# Minibinder swaps against a Sphingomonadales response regulator

Target, a response regulator from Sphingomonadales: MRPPGGSTIHTIPLYLVEDDPAVALSLGALLRVDNLLTHHFASADLFLAALESIPPGCVLMDIHMAGTDGIAALQMLRERGRPWPVIIMTGCPDEHTEQLARSCGAVEFLYKPFGREELIRAINEVLPLVPLEQVSSPA

Starting binder: SEDIFEKLGISEEEMKAMGEEFLKFLKKKKKEDPEQAEKYAFLINTVEFFLEEGLYELAAIFTYEYQQ

In silico complex, binder last:
């Protein structure tokens, strides 16, 4: 019997929505060490524009970005019928903002700056929520 | 990408030194520029992790990519 965690982790995409290139570079480099390849989007608008061409995955979303912010992006993701798990990244803990993000469907929070252990733990906790039933539909 | 430092003839000892110098630079910048402390904290955490794990090629690649 194969370990289920190893096979599942290798097939689930990670989407990193972050407009600071130094932060995106750092997170991408850390995740690659754990064989977690990220698709980086420099804005929420670029991520939302790509939705029809990307498979279900886990989303790491910065809350404050130019253009569409992370809460608005989460709302739009849900409005388009994507129940993908979203981890919100924020530099300023704020109960009101966290309640709002949770009411929109955020499943976890990471408080910037965070380290590798916090990042990997959050991803592993939410990966089981990624919809996997849509992988190649047989007729 | 791959092999860039081997193509340039850069040794593992030189790659480690690149990471260590970059770490010193980042720690100085974090103290000097508190408005960007969060950005520098992410960069520091990443270089520190690579150096602590002996991943000197990754530390050097990370340094090079930041400087581009």
């Amino acid at each position: 019997m194969r370990p289920p965690g190893g096979s599942t982790i290798h097939t689930i995409p990670l989407y990193l929505v972050e407009d600071d290139p130094a932060v995106a570079l750092s997170l991408g480099a850390l995740l690659r060490v754990d064989n977690l390849l990220t698709h980086h989007f420099a804005s929420a608008d670029l991520f939302l524009a790509a939705l029809e061409s990307i498979p279900p995955g886990c989303v790491l979303m910065d809350i404050h970005m130019a253009g569409t912010d992370g809460i608005a992006a989460l709302q739009m993701l849900r409005e388009r019928g994507r129940p993908w798990p979203v981890i919100i990244m924020t530099g300023c803990p704020d109960e009101h903002t966290e309640q709002l993000a949770r009411s929109c469907g955020a499943v976890e929070f990471l408080y910037k700056p965070f380290g590798r252990e916090e990042l990997i733990r959050a991803i592993n906790e939410v990966l089981p929520l990624v919809p996997l039933e849509q992988v190649s539909s047989p007729a | 990408s791959e092999d860039i430092f081997e193509k340039l003839g850069i040794s593992e000892e030189e790659m480690k030194a690149m990471g260590e110098e970059f770490l010193k630079f980042l720690k100085k910048k974090k103290k000097e520029d508190p408005e960007q402390a969060e950005k520098y904290a992410f960069l520091i955490n990443t270089v520190e992790f690579f150096l602590e794990e002996g991943l000197y090629e990754l530390a050097a690649i990370f340094t090079y990519e930041y400087q581009q």

All structures and binding effects described here come from computation, not from measurement.

## Helix 3 and its neighbours

The first mutant is Lys39Tyr/Phe42Met, both in binder helix 3. Lys39 rests against target Ala22, while Phe42 touches target Val23, Leu27, Lys112, Pro113 and Phe114. Predicted affinity falls sharply. The mutant has no reliable modelled placement, so its contacts are unknown. Losing a ring that joins two stretches of the target is a plausible cause, but the swaps cannot be separated.

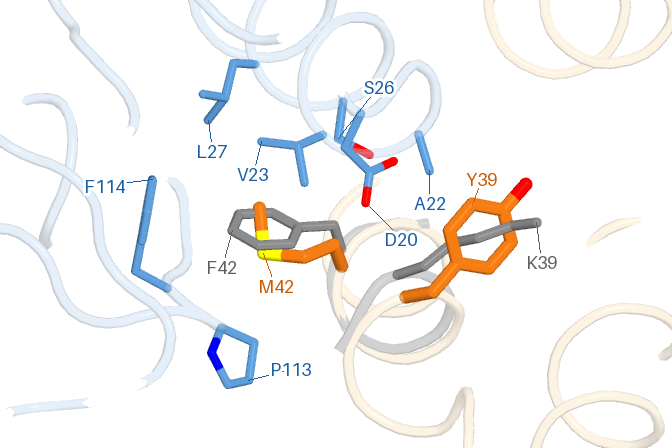
Phe42Met and Lys39Tyr near target Asp20, Ala22, Val23, Leu27 and Phe114, with old side chains gray, new ones orange and target residues blue. These views use one predicted model apiece and draw its polar contacts as dashes; the text goes by what most predictions agree on, which may be fewer bonds.

Phe50Met/Phe62Leu replaces two rings: Phe50 in helix 3 covers target Ala29 and Val33, and Phe62 in helix 4 lies across target Leu25, Ser26 and Ala29. The pair is expected to hurt badly. Met50 keeps only Ala29, Leu62 keeps only Leu25, and binder Leu43 leaves target Ala22. The slimmer side chains probably cover too little of the target helix.

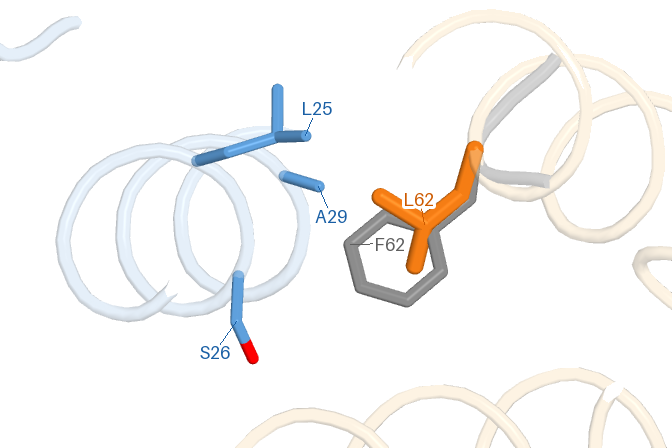
Phe62Leu beside target Leu25, Ser26 and Ala29.

Asn45Asp changes a helix 3 residue that only grazes target Phe114 and Gly115. It is predicted to impair binding. Asp45 makes no consistent target contact. The contacts explain little here, although an unpaired charge near the interface may be costly to shield from water.

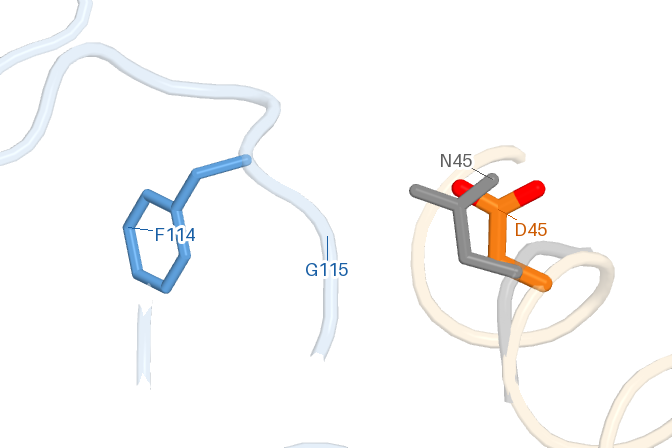
Asn45Asp near target Phe114 and Gly115.

In Phe49Asp/Leu55Trp, the outgoing helix 3 ring meets target Leu30, Val33 and Arg116, and the loop leucine meets Val33. This mutant is predicted to be very damaging. Asp49 forms a salt bridge with Arg116 but gives up Leu30 and Val33. Trp55 reaches Val33 and Arg116, and binder Phe50 picks up Leu30. These gains may not repay the lost ring, or the tryptophan may itself fit poorly.

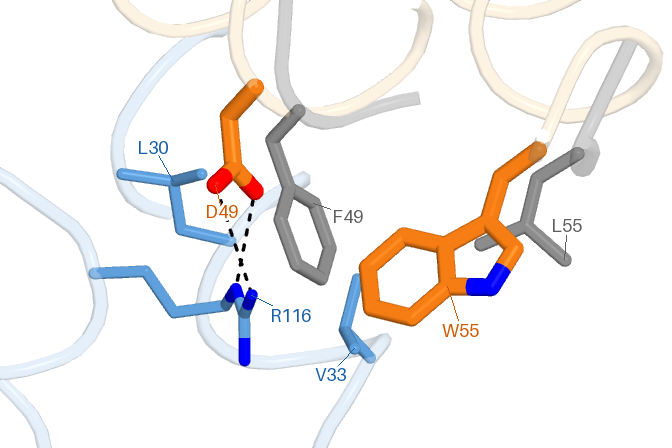
Phe49Asp and Leu55Trp with target Leu30, Val33 and Arg116.

Phe49Tyr adds a hydroxyl to the same ring, which lies against target Leu30, Val33 and Arg116. The swap is expected to help, and the mutant becomes the current lead. Tyr49 keeps all three contacts and adds a hydrogen bond to Arg116. Tyrosine seems to suit this spot, where nonpolar surface borders a charged group.

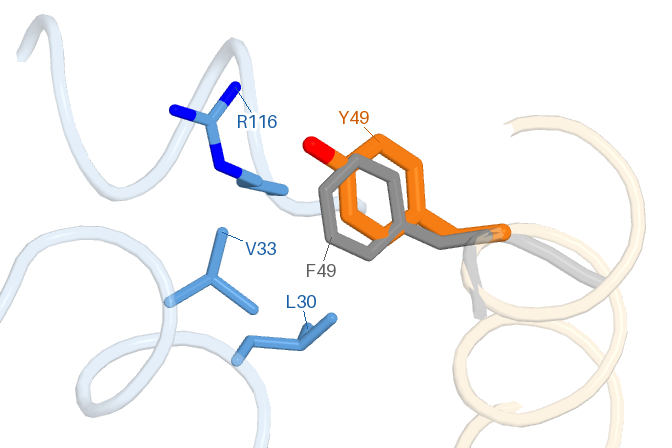
Phe49Tyr among target Leu30, Val33 and Arg116.

## The face along target Leu25 to Val33

Thr46Leu/Glu65Met alters both contacting helices. In the current lead, Thr46 sits against target Ser26 and Leu30, while Glu65 touches target Leu25 and forms a salt bridge with target Arg32. Predicted affinity drops steeply, and no dependable complex emerges. Leucine may be too bulky for the threonine's place, and methionine cannot pair with arginine, but neither swap is tested alone.

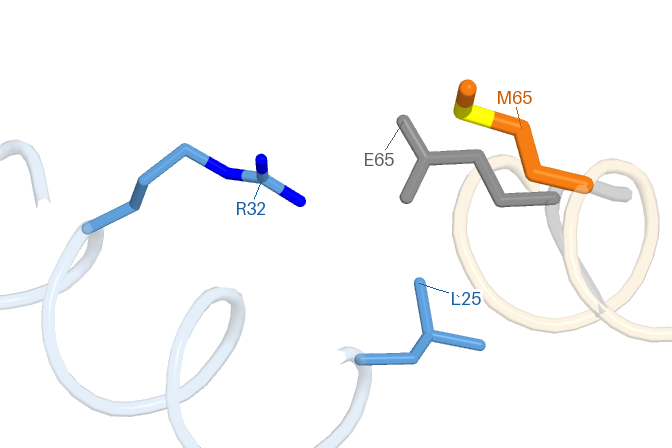
Glu65Met near target Leu25 and Arg32, overlaid on the earlier design's pose.

Phe50Leu is a single swap of the ring over target Ala29 and Val33. It is expected to hurt. Leu50 loses Ala29 and only brushes Val33, although binder Phe42 gains target Ser26 and binder Leu55 gains Val33. Nonpolar character alone appears insufficient without the ring's reach.

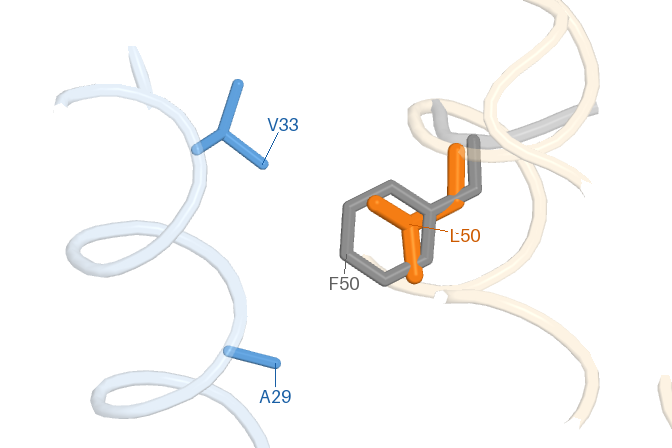
Phe50Leu beside target Ala29 and Val33.

Glu38Ser/Tyr49Asp edits two well-separated sites on helix 3. Glu38 lies against target Lys112 and forms a salt bridge with it, and Tyr49 contacts target Leu30, Val33 and Arg116. The pair is predicted to impair binding severely, and the binder's position becomes uncertain. Both mutants carrying Asp49 fare badly, which suggests that the ring matters, though each includes a second swap.

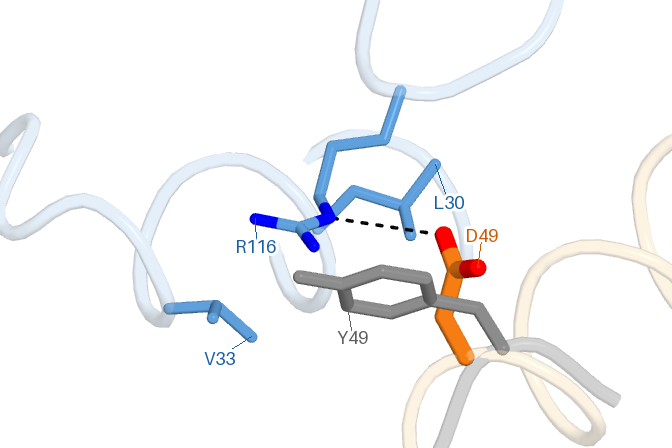
Tyr49Asp with target Leu30, Val33 and Arg116.

Phe50Arg puts a positive charge in place of the ring covering target Ala29 and Val33. Predicted affinity falls a long way. No trustworthy arrangement is found for the complex, probably because these small nonpolar residues offer arginine nothing to pair with.

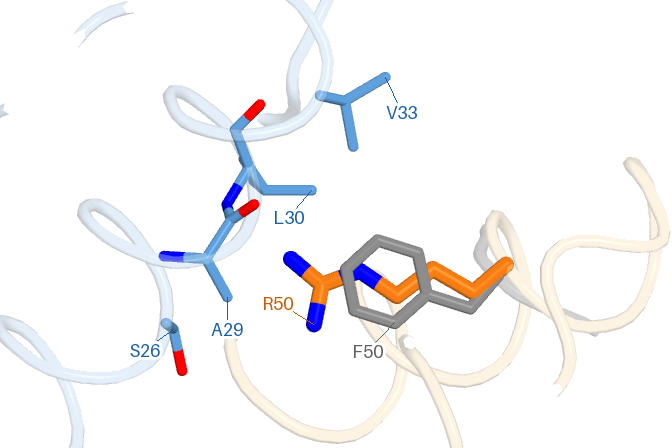
Phe50Arg near target Ser26, Ala29, Leu30 and Val33, overlaid on the earlier design's pose.

## The rim at target Asp20 and Lys112

Lys39Arg/Leu58Glu changes the lysine against target Ala22 and a helix 4 leucine that skims target Val33. It is predicted to improve binding, and both swaps enter the current lead. Arg39 retains Ala22 and reaches target Asp20, forming a salt bridge, while Glu58 still only skims Val33. Binder Leu55 gains contact with Val33 as Tyr49 loses it. The new salt bridge is an attractive explanation, but Glu58 may also contribute.

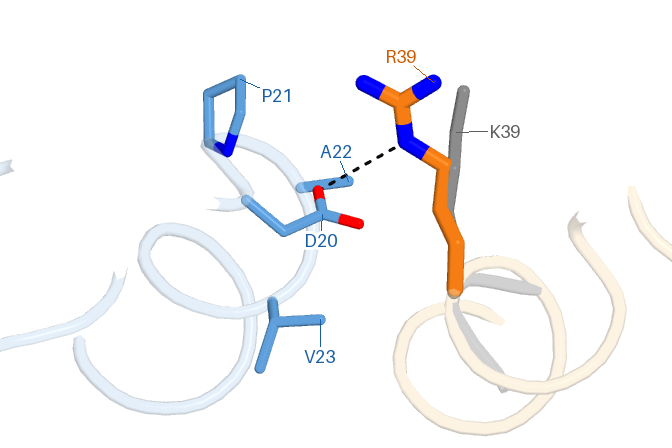
Lys39Arg near target Asp20, Pro21, Ala22 and Val23.

Leu8Ala/Glu38Ile combines a helix 1 site that has no regular target contact with the glutamate paired to target Lys112. Predicted affinity rises, making this mutant the current lead. Ala8 likewise makes no lasting contact, and Ile38 lies against Lys112 without the salt bridge. Isoleucine may suit the hydrocarbon part of the lysine, or Ala8 may act through the binder's fold. The contacts do not settle which.

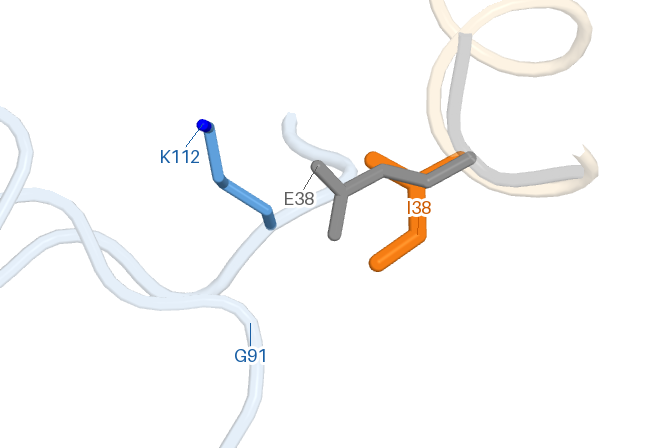
Glu38Ile near target Gly91 and Lys112.

## Aromatic contacts and helix 4

Phe50Ile tries a branched side chain in place of the ring on target Ala29 and Val33. It is predicted to be damaging. Ile50 holds Val33 but misses Ala29. Binder Tyr49 regains Val33 and binder Glu58 forms a salt bridge with target Arg32, apparently without making up the loss. As with leucine, the likely problem is incomplete coverage.

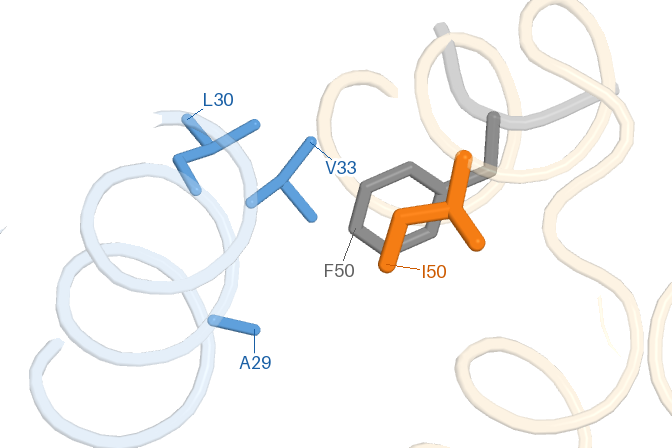
Phe50Ile beside target Ala29, Leu30 and Val33.

Arg39Tyr/Glu65Asp changes two charged residues. Arg39 pairs with target Asp20 and touches Ala22, while Glu65 pairs with target Arg32 and touches Leu25. The mutant is expected to hurt considerably. Tyr39 meets Asp20 without a salt bridge and leaves Ala22, Asp65 has only a glancing contact with Leu25, and binder Leu55 loses target Val33. Both salt bridges disappear, so this mutant alone cannot show which swap matters more.

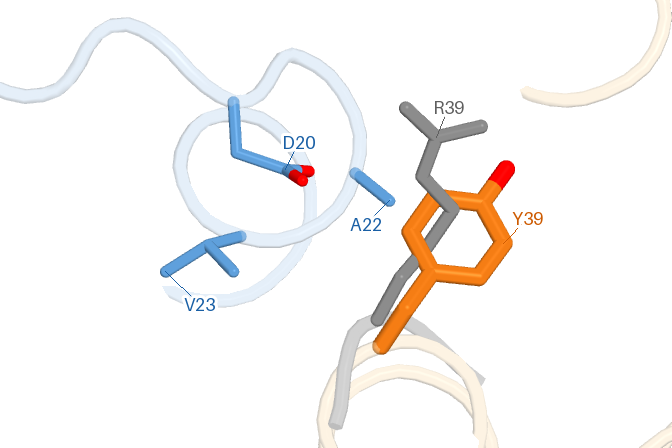
Arg39Tyr near target Asp20, Ala22 and Val23.

Phe62Leu/Tyr66Leu replaces two helix 4 rings, the first spanning target Leu25, Ser26 and Ala29 and the second touching Leu25. Predicted affinity falls. Leu62 keeps Leu25 and Ser26 but loses Ala29, and Leu66 touches target Ala22 and Leu25. Elsewhere, binder Thr46 gains a hydrogen bond to Ser26, Phe50 gains target Leu30, and Glu65 loses its salt bridge to target Arg32. Both Leu62 mutants lose that residue's contact with Ala29, hinting that the larger ring fits better.

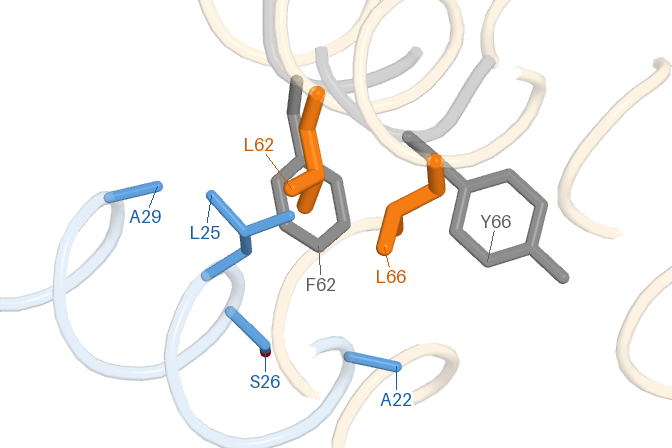
Phe62Leu and Tyr66Leu along target Ala22, Leu25, Ser26 and Ala29.

Thr63Val/Glu65Asp changes a helix 4 threonine with no stable target contact and shortens the glutamate that meets target Leu25 and Arg32. It is predicted to be tolerated, with about the same binding, and is not carried forward. Val63 makes no steady contact either. Asp65 keeps Leu25 but loses the salt bridge, and binder Tyr66 leaves Leu25. The Arg32 pairing therefore looks dispensable, which points to Tyr39 as the likelier problem in Arg39Tyr/Glu65Asp.

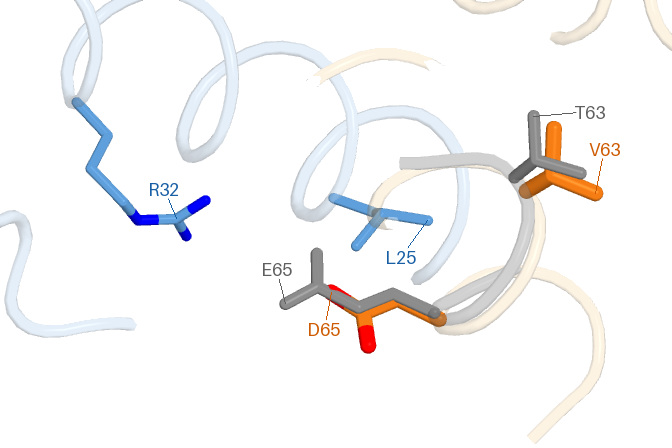
Glu65Asp and Thr63Val with target Leu25 and Arg32.

Tyr49Phe removes the hydroxyl from a ring that now touches target Leu30 and Arg116 and hydrogen bonds to the latter. Predicted affinity stays about level, and the current lead keeps its tyrosine. Phe49 loses the hydrogen bond but contacts Leu30, Val33 and Arg116. Recovering Val33 may offset the loss, so the hydroxyl's earlier advantage seems to depend on the surrounding design.

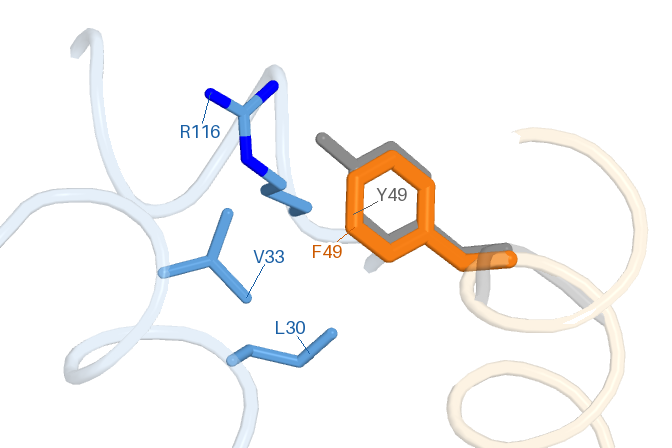
Tyr49Phe among target Leu30, Val33 and Arg116.

## The whole interface

The best design carries Leu8Ala/Glu38Ile/Lys39Arg/Phe49Tyr/Leu58Glu. It has a confidently modelled interface and is predicted to bind much better than the starting binder.

Its sequence: SEDIFEKAGISEEEMKAMGEEFLKFLKKKKKEDPEQAIRYAFLINTVEYFLEEGLYEEAAIFTYEYQQ

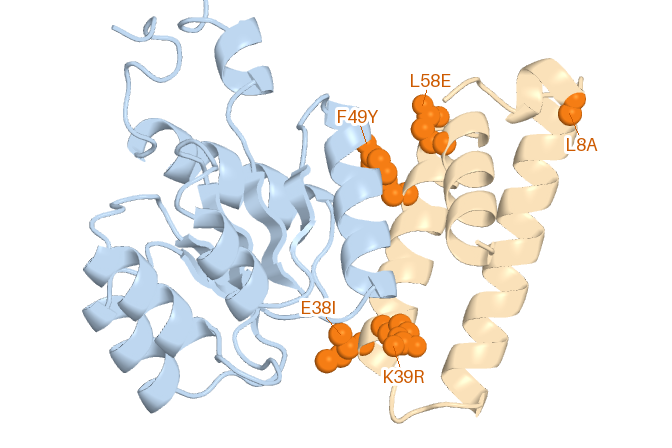
The whole final complex, with the target pale blue, the binder pale orange and side chains that differ from the start as orange spheres.

The predictions favor a binder that lays aromatic rings over the target's largely nonpolar surface. Phe50, covering target Ala29 and Val33, has the clearest support, since leucine, isoleucine and arginine each fare worse as single swaps. Position 49 suits either tyrosine or phenylalanine against target Leu30 and Arg116. On evidence from paired swaps, the predictions also favor keeping Phe42 between target Val23, Leu27 and the Lys112 to Phe114 loop, Phe62 across target Leu25, Ser26 and Ala29, and a compact Thr46 against Ser26 and Leu30.

At the rim, the favored combination has Arg39 pairing with target Asp20 and Ile38 against target Lys112, though each arrives with a second swap. Salt bridges to target Lys112 and Arg32 appear optional. The predictions argue against shrinking the central rings or placing a charge at binder position 50, against aspartate at 45, and, less directly, against aspartate at 49 and tyrosine at 39.